Designing a minibinder against a ribosome hibernation promoting factor

The target is the ribosome hibernation promoting factor from Candidatus Marinimicrobia.

Target sequence: MFTGRHIPGPVDRINPITRTEATMRVEITARHLNVSDKMKQYVQDELNRLTKVFERIIDIHVIIEDAEAGQVKTELIVNVPGKTLTVEEKSRELTKAIDQVVGKMVRQLKKYKDKFKE

Starting binder: DREREEDIRALRALAREPPSDPRKWARKAMDYALAMAYFAKKDYGEEGVSPALRKLLAFLTENAEKLYAGDKEAIREAKRLIRELIRELEAQQ

Every structure and outcome described here is computed rather than measured.

Round 1 introduces M30A/D43N, and the result is a better predicted binder. Both positions lie on the binder's second helix. M30 only grazed the target's E93, whereas A30 packs against it, as the binder's D31 now does too. Position 43 makes no lasting contact with either side chain. A smaller residue at 30 may let the helix settle closer, but the two effects cannot be separated. This design becomes the template.

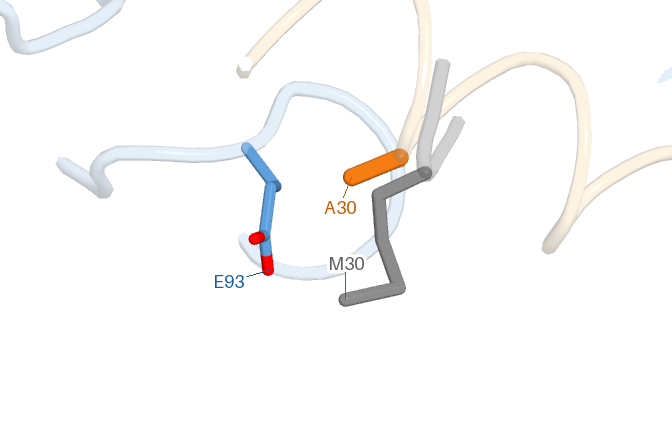
M30A beside the target's E93, with the old side chain gray, the new one orange and target residues blue. Here and below, any dashes link polar atoms that lie close in one sampled model; the description keeps to bonds found in a majority of the models.

Round 2 tries A30G, which leaves the design about as likely to bind, by the model. Glycine gives up the contact with the target's E93, so that bit of packing seems to count for little. The template keeps A30.

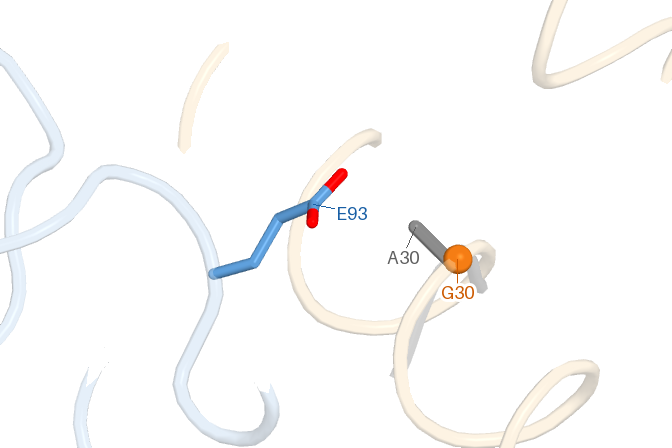
A30G and the target's E93.

With D31N/F39Y, round 3 yields a far poorer predicted binder, for which no reliable pose emerges. In the template, D31 sits among the target's M39, E93, L94 and T95, hydrogen bonding to the backbone of L94 and T95 and to the T95 side chain. F39 lies against the target's K38, Q41, Y42 and D45. An amide may be a poor substitute for a carboxylate at that backbone, though the added hydroxyl at 39 could share the blame.

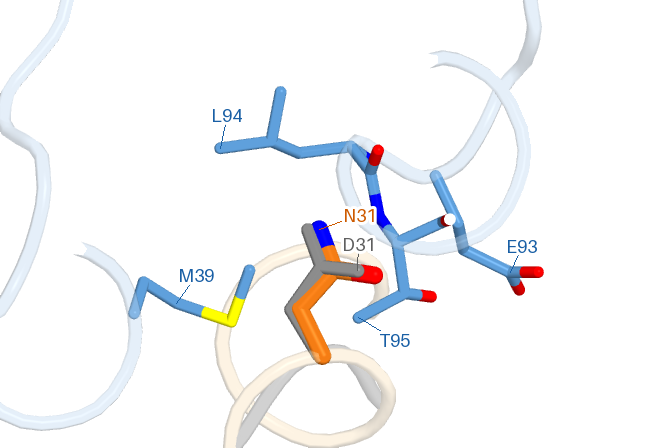
D31N laid onto the template's pose, with the target's M39, E93, L94 and T95.

Round 4, E3F/K24S/A30K, makes binding far less likely, by the model. K30 gains a salt bridge to the target's E93, but F3 forfeits the one that E3 made from the first helix to the target's K38. S24 loses a faint contact with the target's D66, and the binder's D31 stops packing on T95. Whichever change matters most, the new ion pair does not compensate.

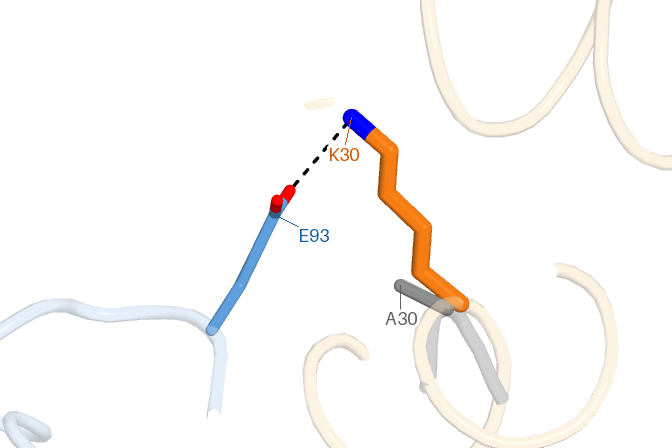
A30K next to the target's E93.

In round 5, L34F gives a better predicted binder. From the middle of the second helix, leucine packed only on the target's T95. Phenylalanine keeps that contact and reaches F2, R5, I7 and Y42, probably because its broad ring fills space that leucine left open. The binder's R27 also gains a hydrogen bond to the backbone of the target's Q71. F34 joins the template.

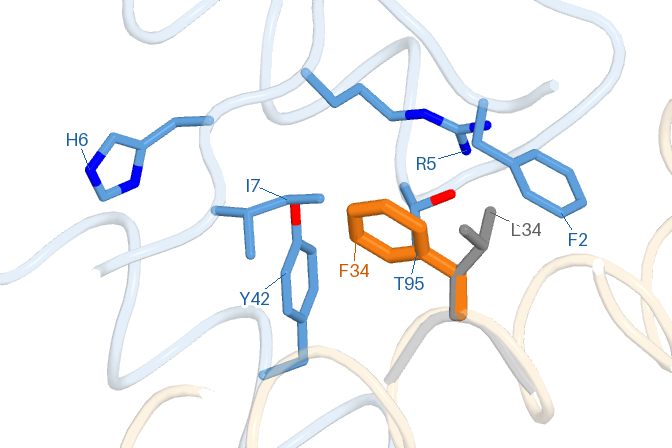
L34F with the old binder laid onto the new pose, among the target's F2, R5, H6, I7, Y42 and T95.

Round 6 combines A30M/Y32K/Y68K and is far less likely to bind, by the model, with no dependable pose. The template's Y32 rests on the target's K38, while Y68, on the third helix, packs on R92 and hydrogen bonds to E93. Lysines here would trade aromatic packing for positive charge beside basic residues. That is a plausible cause, although the return of methionine at 30 is mixed in.

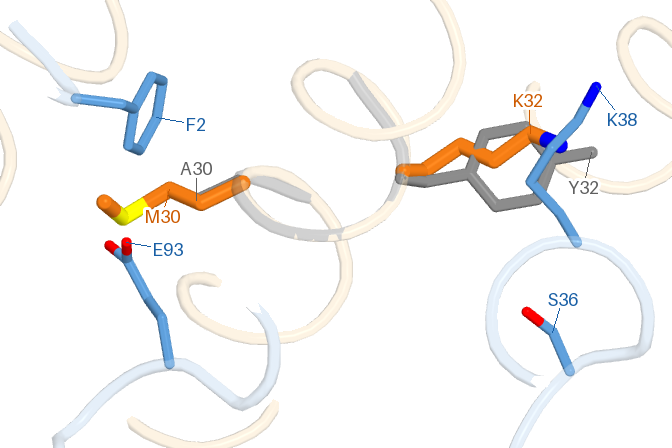
Y32K and A30M laid onto the template's pose, with the target's F2, S36, K38 and E93.

R23E, in round 7, is a poorer predicted binder. Arginine lay along the target's loop at A69 and G70, which glutamate hardly reaches. R27 loses its hydrogen bond to the target's Q71, and F34 loses F2 and R5. The shorter, acidic side chain may suit this loop badly, given the target's D66 nearby.

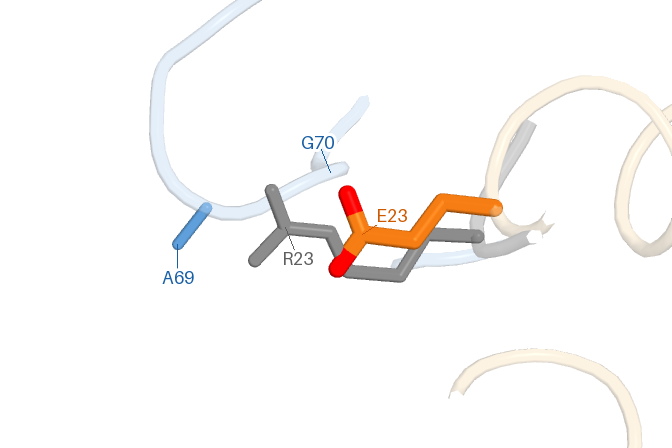
R23E by the target's A69 and G70.

Round 8 tests A10I/R23E, and binding is again less likely, by the model. Position 10, on the first helix, has no stable target contact before or after. E23 holds only the target's G70, the pose shifts, and R27 and F34 suffer the same losses as before, which points toward the glutamate.

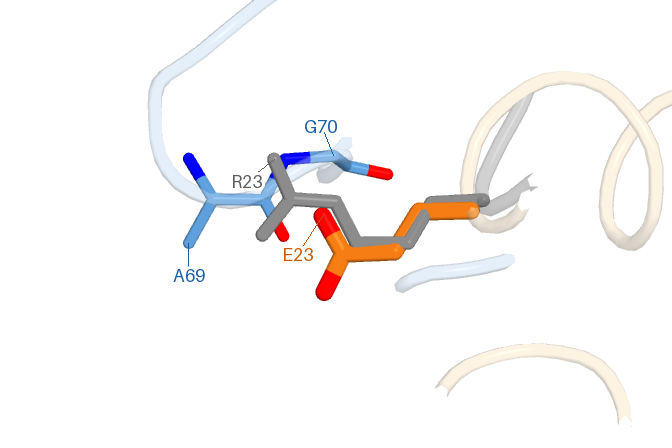
R23E in the double variant, with the target's A69 and G70.

Round 9 makes A13S, an equally good predicted binder, more or less. Neither residue at this first-helix position engages the target. R27's hydrogen bond to the target's Q71 and L57's contact with F2 disappear without evident cost, so neither looks essential. The template is unchanged.

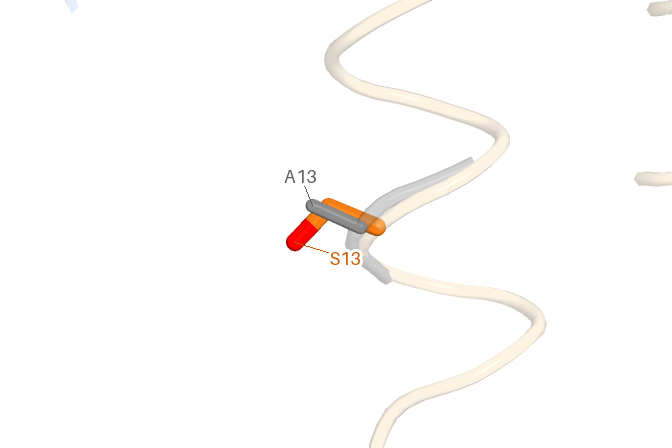
A13S, with no target residue near enough to draw.

The D31M/Y38A design of round 10 is a far poorer predicted binder and has no trustworthy pose. Methionine cannot reproduce the hydrogen bonds of D31. Alanine removes a ring that packed on the target's P8, Y42, D45 and E46, and a hydroxyl that bonded to both acids. Either loss could be responsible.

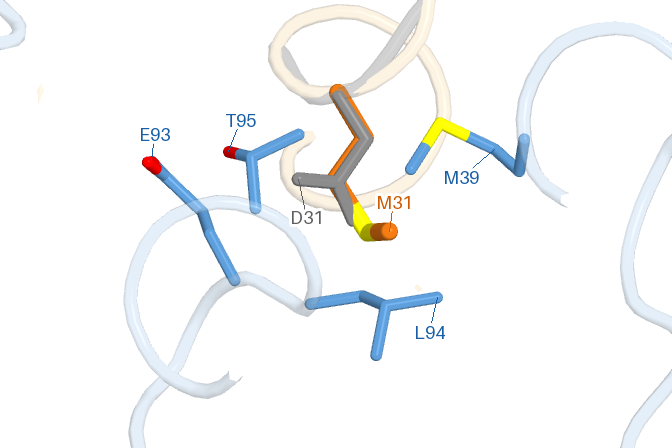
D31M laid onto the template's pose, facing the target's M39, E93, L94 and T95.

Round 11 brings D31A/K42D, and the model finds binding far less likely, again without settling on a pose. Alanine strips the polar group from position 31. The binder's K42 packed on the target's P8 and R13 and formed a salt bridge with D45, so aspartate there would presumably turn attraction into repulsion.

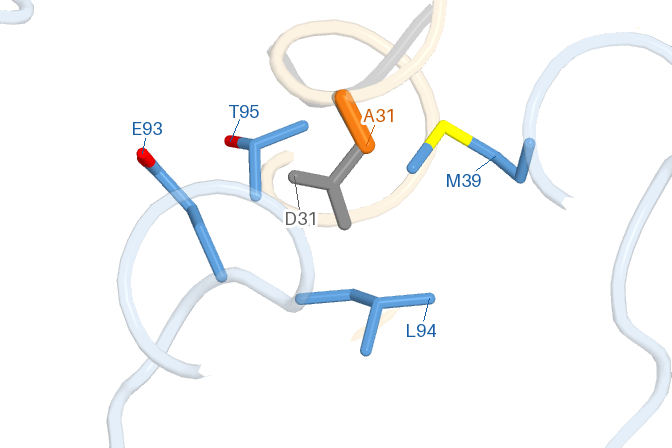
D31A laid onto the template's pose, near the target's M39, E93, L94 and T95.

In round 12, R23S/D31Q produces a far poorer predicted binder. S23 leaves the target's A69 and G70 behind. Q31 still packs on M39 and L94 but makes none of the aspartate's hydrogen bonds. The pose moves, and R27 lets go of the target's Q71, R92 and E93. Every replacement of D31 so far has fared badly, suggesting that its short carboxylate is an anchor, though each came with a second change.

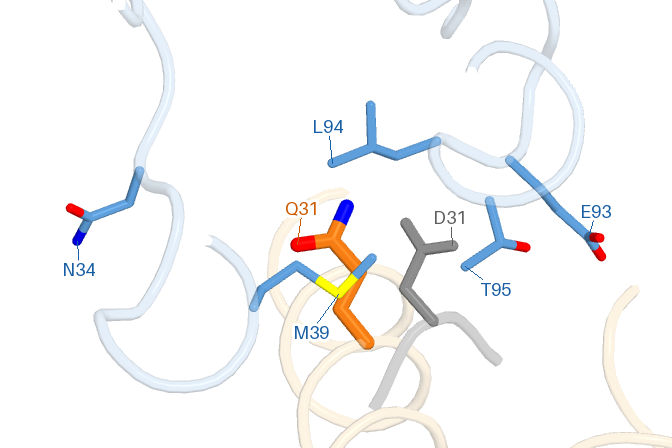
D31Q with the target's N34, M39, E93, L94 and T95.

Round 13 pairs E6S/Y38N, leaving a design far less likely to bind, by the model, and without a convincing pose. E6 merely brushed the target's Q41, so Y38 is the likelier cause. Asparagine can hydrogen bond, but it lacks the reach and flat surface that tyrosine offered to the target's Y42, D45 and E46.

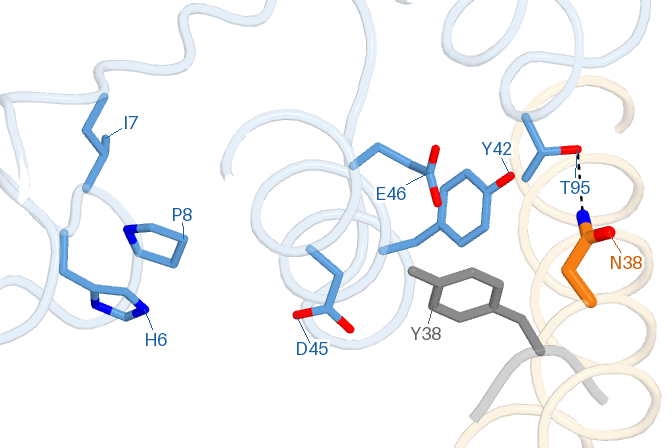
Y38N with the target's H6, I7, P8, Y42, D45, E46 and T95.

A30L, in round 14, is neither a better nor a poorer predicted binder. Leucine packs on the target's E93 much as alanine did, while a few contacts elsewhere lapse. Since glycine, alanine and leucine perform alike, size at 30 appears to matter little, which weakens the steric reading of round 1. A30 stays.

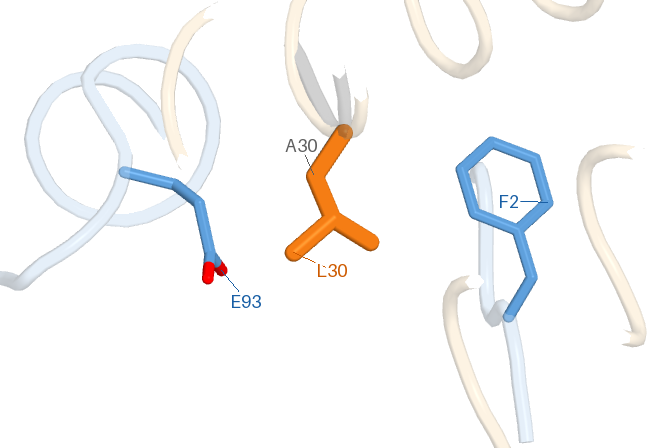
A30L alongside the target's F2 and E93.

Round 15 tries F39S, and binding becomes less likely, by the model. Serine keeps the target's K38 but gives up Q41, Y42 and D45. The binder shifts, bringing A35 against the target's M39, yet such small gains apparently do not replace the surface that the ring covered.

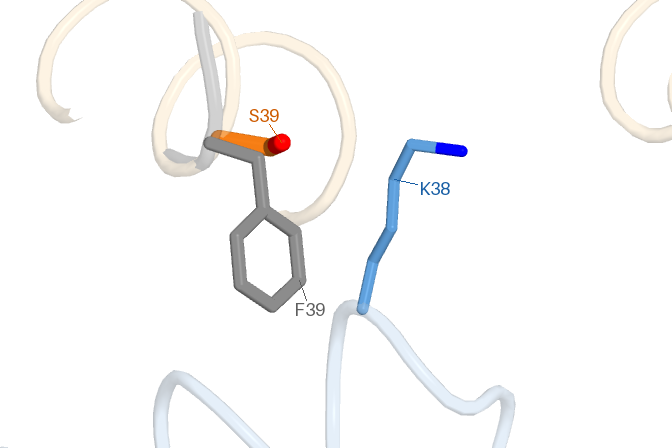
F39S with the old binder laid onto the new pose, beside the target's K38.

Round 16 takes A10I alone and is about as good a predicted binder as the template. Isoleucine makes no lasting target contact. The pose shifts, with the binder's M36 meeting the target's K38 and F34 leaving F2 and I7, changes that seem to balance. The replacement is not kept.

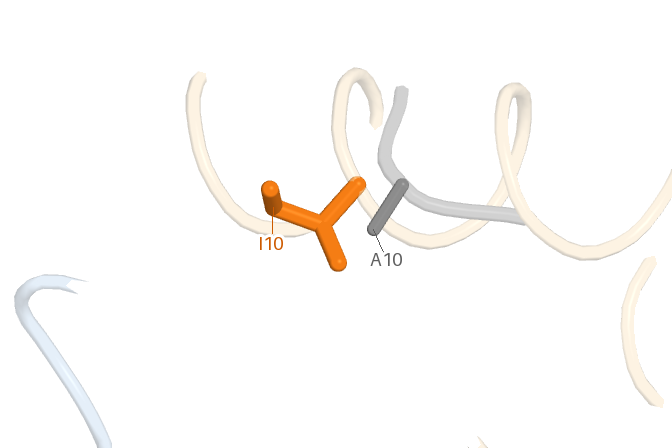
A10I, with no target residue within drawing range.

Round 17 joins A10I/A35V/F39S, and the design is more likely to bind, by the model. Where A35 packed only on the target's K38, V35 also reaches M39 and Y42. S39 again retains just K38, and I10 grazes S36. In the shifted pose, the binder's E3 packs on K38 and K42 on P16. As A10I alone was neutral and F39S alone harmful, valine probably supplies the gain, perhaps using room that the phenylalanine vacated one turn away. It was never tried alone, however. All three replacements enter the template.

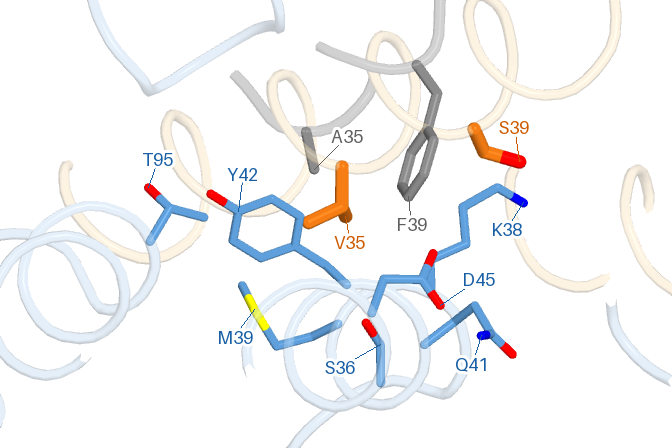
A35V and F39S with the target's S36, K38, M39, Q41, Y42, D45 and T95.

D7Y, in round 18, makes a far poorer predicted binder. From the first helix, aspartate formed a salt bridge with the target's K38. Tyrosine only packs against that lysine, and the binder's Y32 and S39 both lose hold of it. The charge pair likely keeps K38 positioned for its other partners.

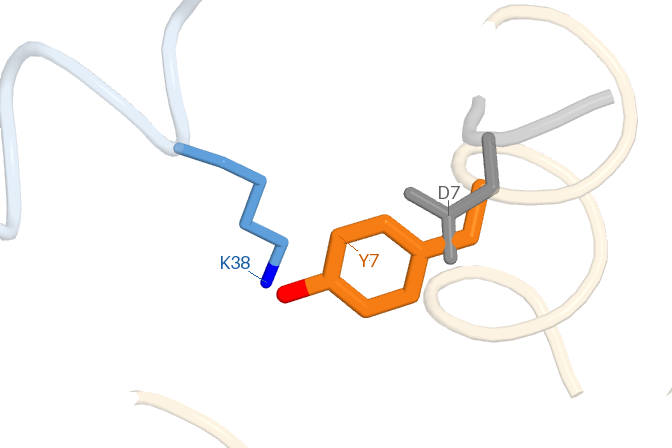
D7Y against the target's K38.

The best design overall comes from round 17. It carries A10I/M30A/L34F/A35V/F39S/D43N, has a confidently modelled interface and is a far better predicted binder than the start.

Final binder: DREREEDIRILRALAREPPSDPRKWARKAADYAFVMAYSAKKNYGEEGVSPALRKLLAFLTENAEKLYAGDKEAIREAKRLIRELIRELEAQQ

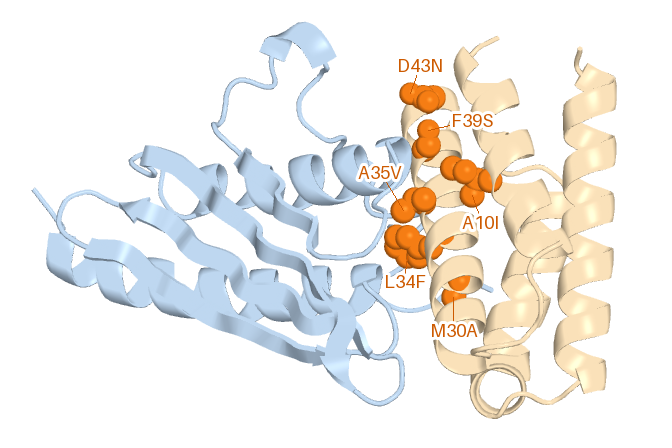
The final complex, with the target pale blue, the binder pale orange and side chains that differ from the start as orange spheres.

For this target, the predictions favor an interface carried by the binder's second helix, with a nonpolar center. That means an aromatic ring at 34 against the target's I7, Y42 and T95, and valine at 35 against K38, M39 and Y42. Around it, they favor aspartate at 31 for the backbone of the target's L94 and T95, and tyrosine at 38 and lysine at 42 for its D45, although these were only replaced in combination. The target's K38 is best met by acids at 7 and probably 3, with Y32 alongside. The binder's R23, K24 and R27 address the target's D66 and the adjoining loop, while E65 and Y68 meet R92.

Positions 10, 13 and 30 tolerate some variation. The predictions argue against removing the acid at 7, putting one at 23 or shrinking F39 on its own, and, less directly, against disturbing D31 or Y38 or placing lysines opposite the target's K38 and R92.